Student: How can a small helical binder grip a surface that mixes greasy leucine and tryptophan side chains with charged groups that prefer water? The target is a ubiquitin-like domain-containing protein from a Gemmatimonadaceae bacterium.

Target sequence: MPPFVTQLRTPAEAISLAPDGAQAITIRVQMLEAWDAVKVIAEPGTIVARVKAAALAVLAPDIPQPADVVTKLGGFEIRDESKSLAAAGVKDGSTLLLHVRRRQPLK

Starting 65-residue minibinder: SEEELKRLILEYVYKLSDQDMDFIMNKILSGEISLEKAYIALKLYFKLGMKIDFKKFIKDFMANN

Tutor: It has to cover the nonpolar patches while leaving polar groups a partner or access to water. All structures and outcomes here come from computer prediction, with no assay behind them.

Student: The first trial changes the binder's Leu10 to Phe and Asp22 to Leu. Leu10, in the first helix, touches target Leu32 and Trp35; Asp22, in the second, grazes target Gln30 and Leu97. What happens?

Tutor: The predicted effect is strongly negative, and no reliable binding arrangement emerges. The ring may be too bulky, or the aspartate may be needed.

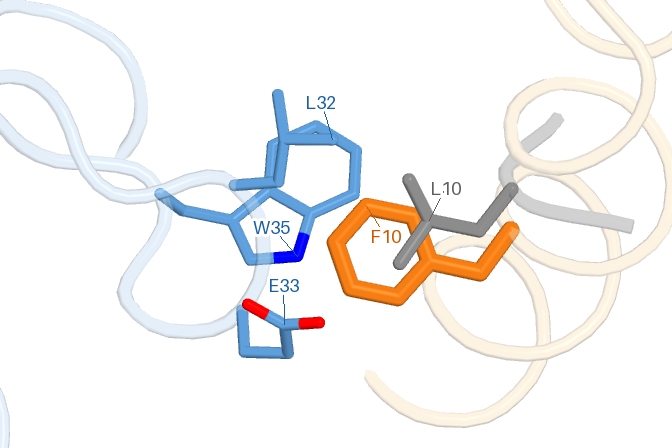
Leu10 to Phe near target Leu32, Glu33 and Trp35, with the old side chain gray, the new one orange and target residues blue. These views use one predicted model apiece and draw its polar contacts as dashes; the text goes by what most predictions agree on, which may be fewer bonds.

Student: And Leu10 to Arg with Ile28 to Pro? Both original residues touch target Trp35.

Tutor: The binder is far less likely to bind, by the model, and its placement is uncertain. Arginine brings charge to a greasy patch, and proline probably disrupts the second helix.

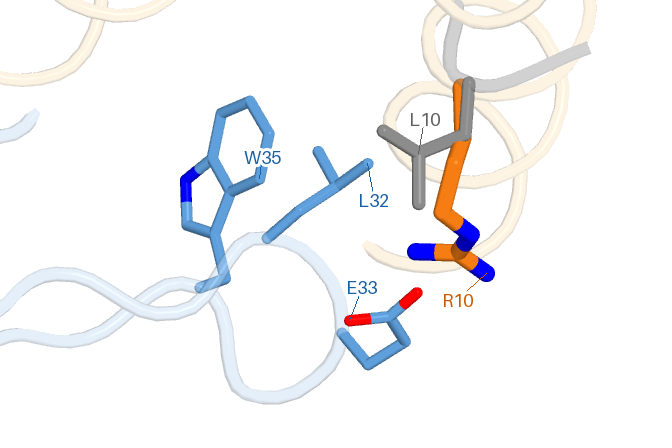
Leu10 to Arg beside target Leu32, Glu33 and Trp35.

Student: What about Asp18 to Glu and Met25 to Glu, in the second helix? Asp18 forms a salt bridge with target Lys72, while Met25 rests against target Leu32 and Trp35.

Tutor: That is predicted to destabilize the complex severely, leaving no dependable structure. Position 18 keeps its charge, so burying a carboxylate at 25 seems the likelier problem.

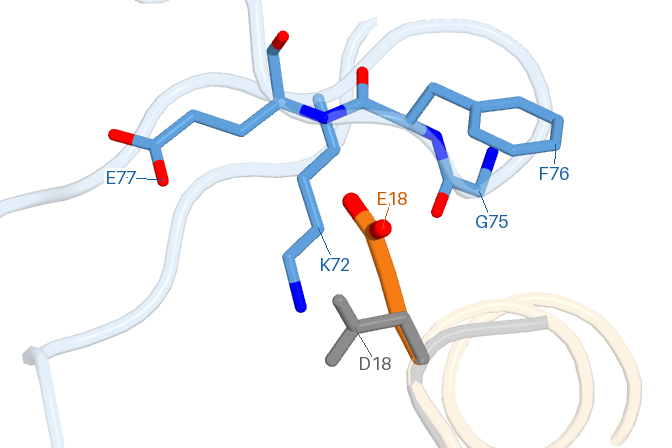
Asp18 to Glu, laid onto the earlier pose, with target Lys72, Gly75 and Phe76.

Student: Next come Tyr14 to Lys and Leu29 to Phe. Tyr14, in the first helix, hydrogen-bonds to target Glu33 and touches Arg102. Leu29, in the second, meets target Gln30 and Trp35.

Tutor: The predicted effect is large and negative, with no trustworthy placement. Lysine may be repelled by target Arg102, but either replacement could be responsible.

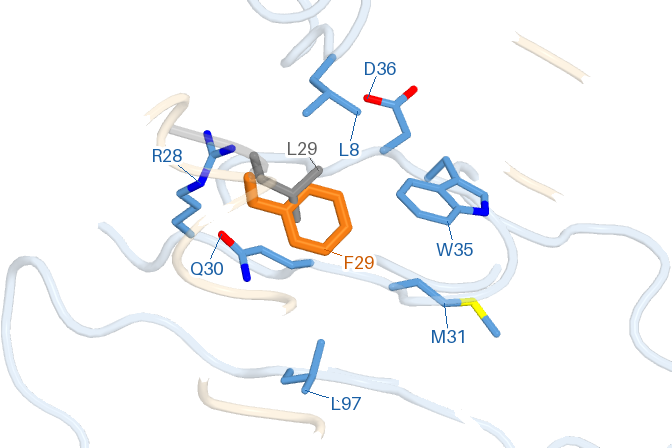
Leu29 to Phe near target Leu8, Gln30, Trp35 and Asp36.

Student: Suppose Leu29 to Phe comes with Gln19 to Met instead. Gln19 only brushes the target's loop at Gly74, Gly75 and Phe76.

Tutor: This version is more likely to bind, by the model, and becomes the best design so far. Met19 lies against target Gly75 and Phe76, and Phe29 reaches target Leu8 and Asp36 as well as Gln30 and Trp35. Both plausibly bury more surface. Since Phe29 is tolerated here, suspicion in the previous trial falls on losing Tyr14.

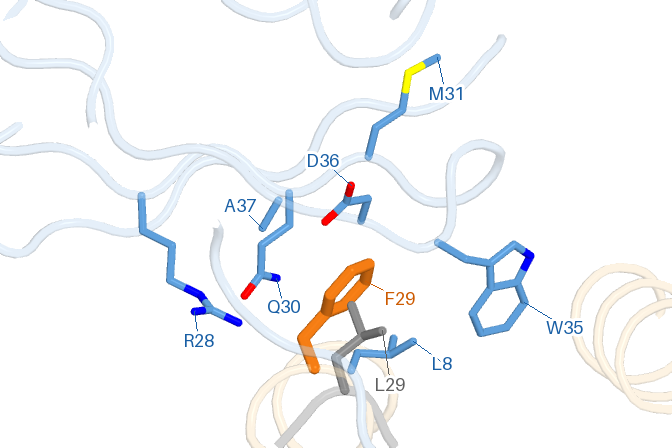
Leu29 to Phe among target Leu8, Gln30, Trp35 and Asp36.

Student: From there, what of Leu16 to Asp and Asp18 to Arg? Leu16 sits in a loop without lasting target contact; Asp18 still pairs with target Lys72.

Tutor: The pair is predicted to destabilize the complex greatly. Neither new residue holds the target, the binder shifts, and Met19 leaves the target's loop. Reversing the charge opposite target Lys72 is a likely cause.

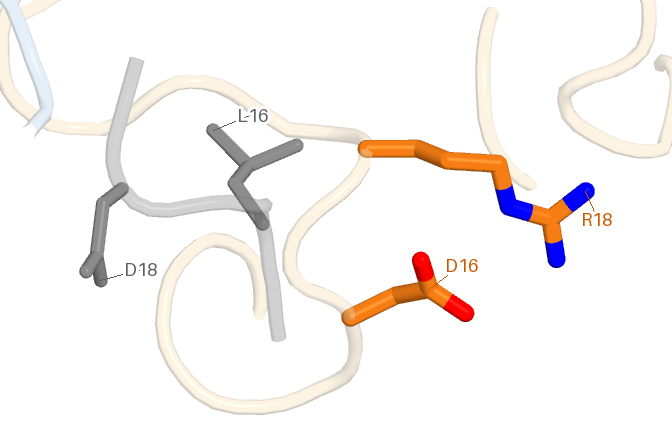
Asp18 to Arg and Leu16 to Asp, with the old binder laid onto the new pose and no target residue close enough to draw.

Student: How about Lys6 to Phe and Gly31 to Leu? Lys6, in the first helix, leans on target Trp35; Gly31 is a loop residue with no regular partner.

Tutor: Binding becomes much less likely, by the model, and no arrangement is convincing. Phenylalanine might crowd the tryptophan, or the loop might need glycine's flexibility.

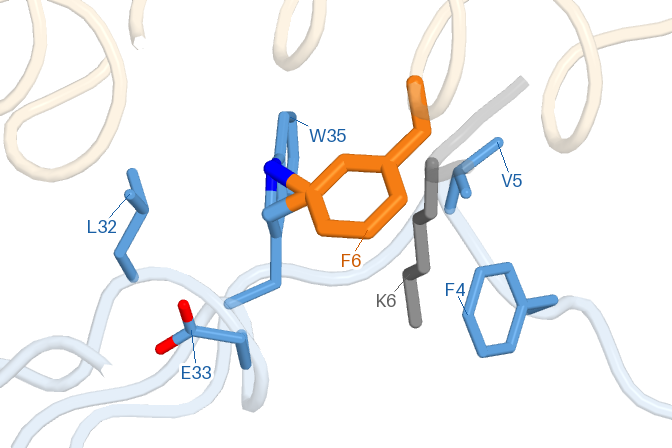
Lys6 to Phe near target Phe4, Val5 and Trp35.

Student: Now take Leu10 to Ala and Ser30 to Phe. Leu10 touches target Leu32 and Trp35, while Ser30, in the second helix, has no lasting contact.

Tutor: The predicted effect is strongly positive, making this the best design so far. Ala10 only skims those target residues, and Phe30 lies against target Arg28. An aromatic face suits arginine's flat, charged end, and alanine may let the helix settle more comfortably. Their contributions cannot be separated.

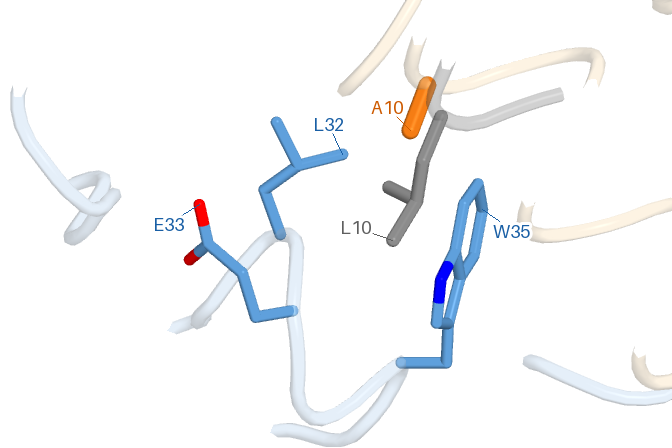
Leu10 to Ala beside target Leu32, Glu33 and Trp35.

Student: Then Ala10 to Phe with Leu35 to Glu? Ala10 makes only that light contact; the binder's Leu35, in the third helix, touches target Phe4 and Trp35.

Tutor: By the model, that binder is far less likely to bind. Phe10 contacts target Met1, Phe4, Leu32, Glu33 and Trp35, and the binder's Glu35 hydrogen-bonds to that tryptophan. However, the binder moves, and Tyr14 loses its bond to target Glu33. The new contacts apparently cost a better fit.

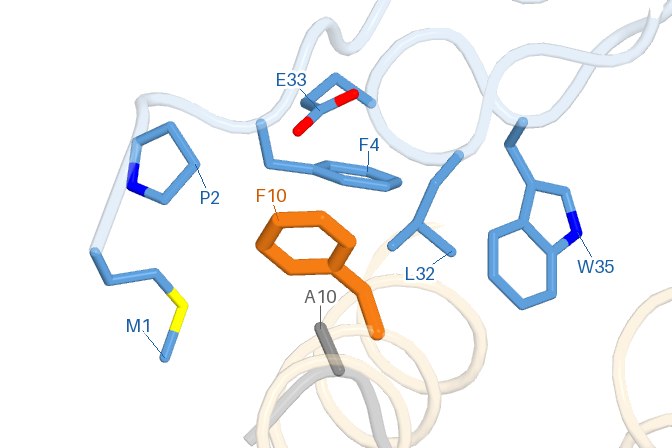
Ala10 to Phe among target Met1, Phe4, Leu32 and Trp35.

Student: What follows from Tyr14 to Glu and Ser17 to Pro? Tyr14 touches target Leu32 and Arg102 and bonds to Glu33; Ser17, in a loop, has no steady partner.

Tutor: The predicted effect is negative. Glu14 still touches target Arg102, and its backbone bonds there, but its charge sits near target Glu33. That repulsion may outweigh a new salt bridge between the binder's Asp18 and target Arg102.

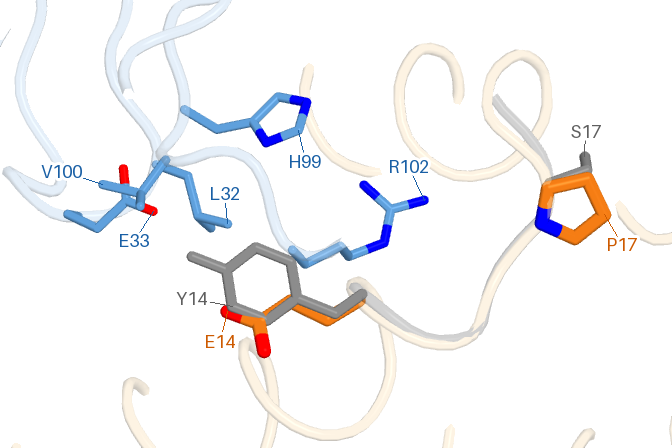
Tyr14 to Glu and Ser17 to Pro, with target Leu32, Glu33 and Arg102.

Student: And Glu2 to Leu with Glu11 to Asp, in the first helix? Glu2 touches target Phe4; Glu11 has no lasting contact.

Tutor: Together they are predicted to stabilize the complex, so this is now the best design so far. Leu2 has no steady partner, but Asp11 forms a salt bridge with target Arg102. Tyr14 gains hydrogen bonds to target His99 and the Val100 backbone. The shorter acid may help organize this polar corner.

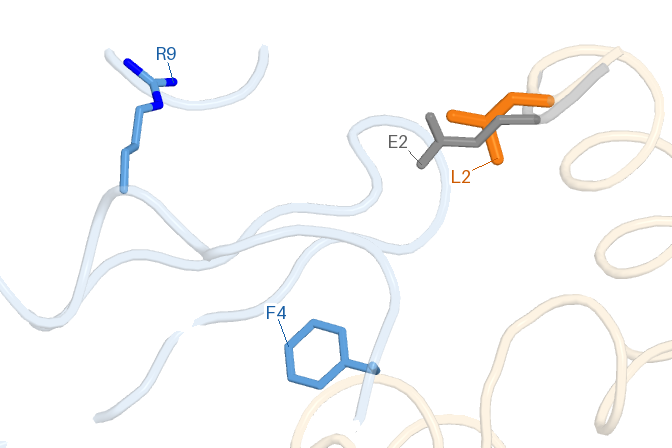
Glu2 to Leu, with target Phe4 and Arg9.

Student: On that design, what about Ala10 to Phe and Phe30 to Thr? Ala10 grazes target Leu32 and Arg102, and Phe30 covers target Arg28.

Tutor: A large destabilization of the complex is predicted. Thr30 loses the arginine. Phe10 meets target Leu32, Glu33 and Trp35, but Ile9 leaves that tryptophan and Tyr14 loses its bond to target His99. Every pairing with Phe10 has fared badly, suggesting limited room there.

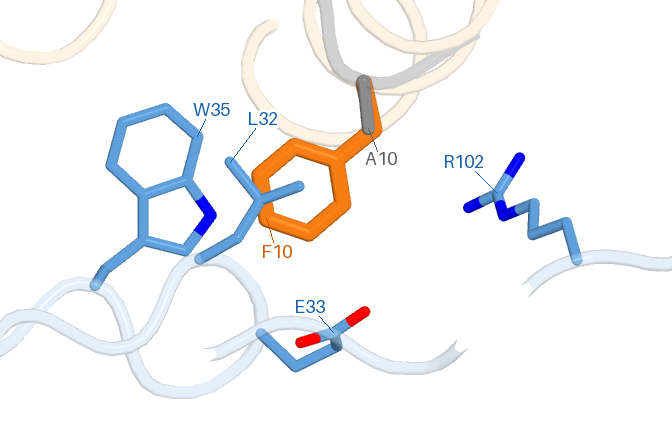
Ala10 to Phe near target Leu32, Glu33, Trp35 and Arg102.

Student: Consider Tyr14 to Glu with Phe29 to Tyr. Tyr14 bonds to target Glu33, His99 and Val100; Phe29 nestles against target Gln30, Met31, Leu32, Trp35 and Asp36.

Tutor: Binding is far less likely, by the model, and the binder finds no reliable position. Glu14 cannot reproduce tyrosine's interactions, and the added hydroxyl at 29 may fit poorly in such close quarters.

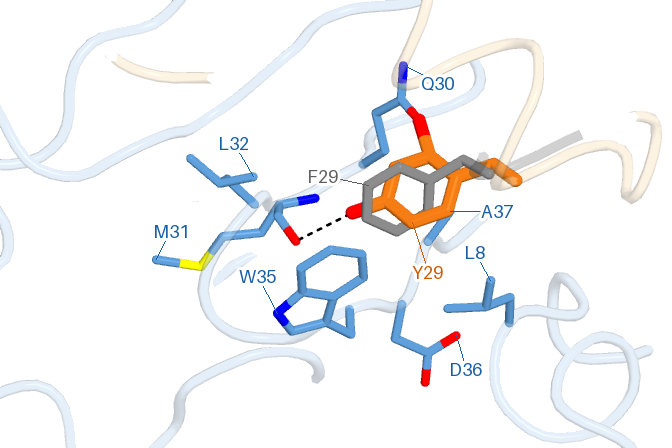
Phe29 to Tyr amid target Gln30, Met31, Leu32 and Trp35.

Student: What about Tyr14 to Asn and Gly31 to Ile? Tyr14 has those same bonds, and Gly31 still lacks a partner.

Tutor: The predicted effect is heavily negative. Asn14 makes only a backbone bond to target Arg102, and Ile31 touches target Val5. The binder shifts, breaking Asp11's salt bridge. Asparagine probably lacks tyrosine's reach, though the loop change may contribute.

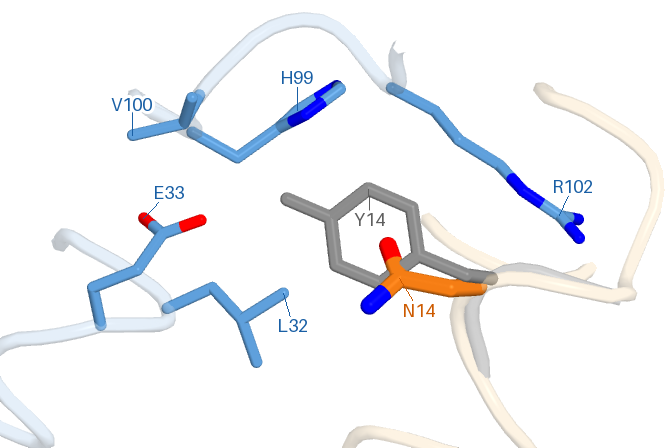
Tyr14 to Asn near target Glu33, His99, Val100 and Arg102.

Student: How do Met21 to Ser and Asp22 to Leu fare? Met21, in the second helix, touches target Leu97 and His99. Asp22 sits against target Gly74 and bonds to the Gly75 backbone.

Tutor: They are predicted to destabilize the complex sharply, and no credible arrangement remains. Serine probably leaves the greasy patch uncovered, while a leucine side chain cannot hydrogen-bond.

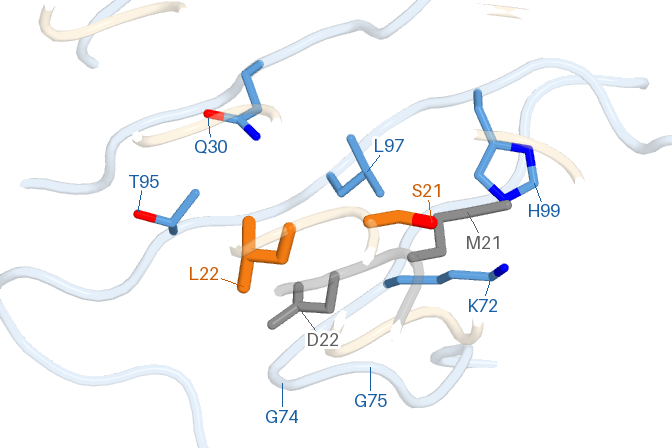
Asp22 to Leu and Met21 to Ser, with target Gly74, Gly75, Leu97 and His99.

Student: And Asn26 to Tyr with Phe30 to Val? Asn26, also in the second helix, hydrogen-bonds to target Gln30, and Phe30 rests on target Arg28.

Tutor: This binder is less likely to bind, by the model. Tyr26 touches target Thr95 instead, and Val30 only brushes target Leu8 and Arg28. Losing the hydrogen bond, the aromatic cover or both could explain it.

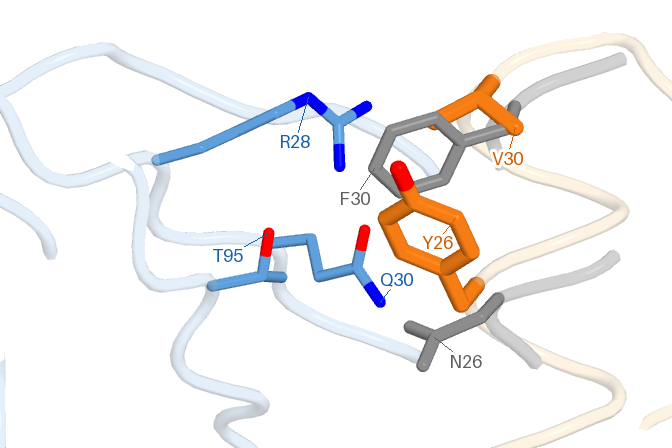
Phe30 to Val and Asn26 to Tyr beside target Arg28, Gln30 and Thr95.

Student: What of Asp22 to Val and Phe29 to Asn? Asp22 holds the target's glycine loop, and Phe29 fills the space beside target Trp35.

Tutor: The predicted effect is negative and large. Val22 touches target Leu97 instead of the loop, and Asn29 makes only glancing contacts. Tyr14 and Met19 lose contacts too, suggesting that the fit loosens across the interface.

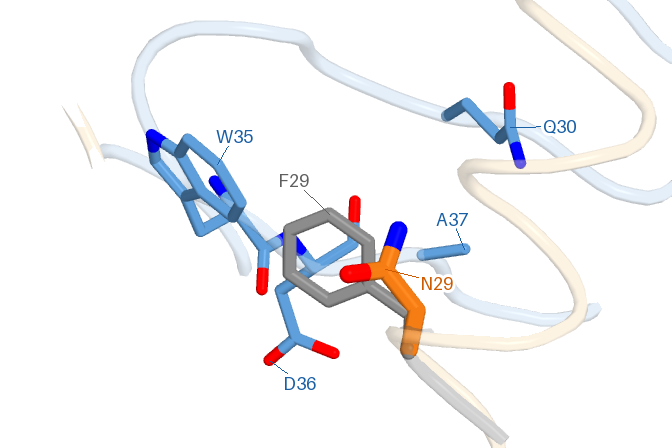
Phe29 to Asn, with the old binder laid onto the new pose, near target Gln30, Trp35 and Asp36.

Student: What about Met19 to Leu and Met21 to Leu? Met19 touches target Phe76, and Met21 touches target Leu97 and His99.

Tutor: The predicted effect is essentially neutral, so the methionines stay. Leu19 keeps the contact with target Phe76, while Leu21 lightly touches target Leu32 and Leu97. Nonpolar side chains of similar size seem sufficient.

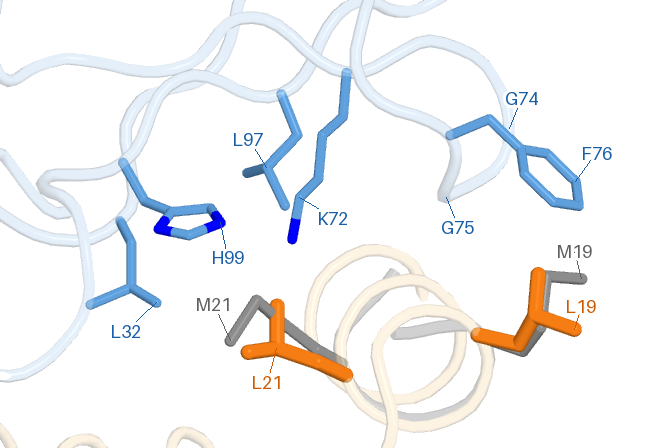
Met19 to Leu and Met21 to Leu, with target Leu32, Phe76, Leu97 and His99.

Student: Which design comes out best overall?

Tutor: The one carrying Glu2 to Leu, Leu10 to Ala, Glu11 to Asp, Gln19 to Met, Leu29 to Phe and Ser30 to Phe. By the model, it is far more likely to bind than the starting design, and its interface is confidently predicted.

Final sequence: SLEELKRLIADYVYKLSDMDMDFIMNKIFFGEISLEKAYIALKLYFKLGMKIDFKKFIKDFMANN

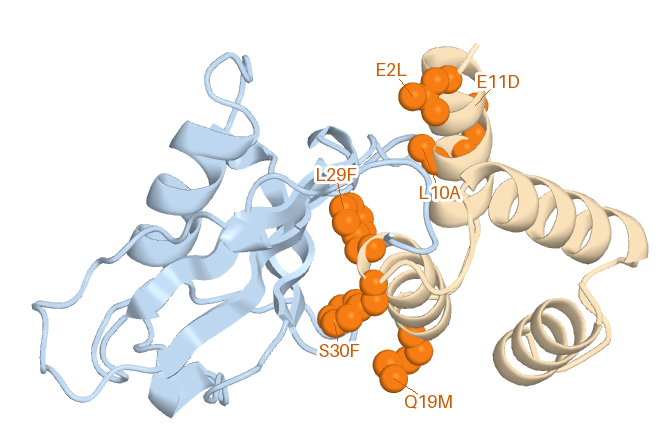
The whole final complex, with the target pale blue, the binder pale orange and side chains that differ from the start as orange spheres.

Student: So what does this target want from a binder?

Tutor: Replacements came in pairs, so individual preferences are inferences. The predictions favor nonpolar cover around target Trp35, supplied by the binder's Ile9, Met25, Phe29, Leu35 and the hydrocarbon stem of Lys6, with a small residue at 10. They favor Phe30 against target Arg28, and methionine or leucine at 19 and 21, facing target Phe76 and Leu97.

On the polar side, they favor Tyr14 linking target Glu33, His99 and Val100, with Asp11 opposite target Arg102, Asp18 opposite target Lys72, Asp22 at the target's glycine loop and Asn26 at target Gln30. They argue against replacing Tyr14 or Gly31, a large ring at 10, a greasy residue at 22, a positive charge at 18, proline within the second helix, and new charges on the tryptophan patch.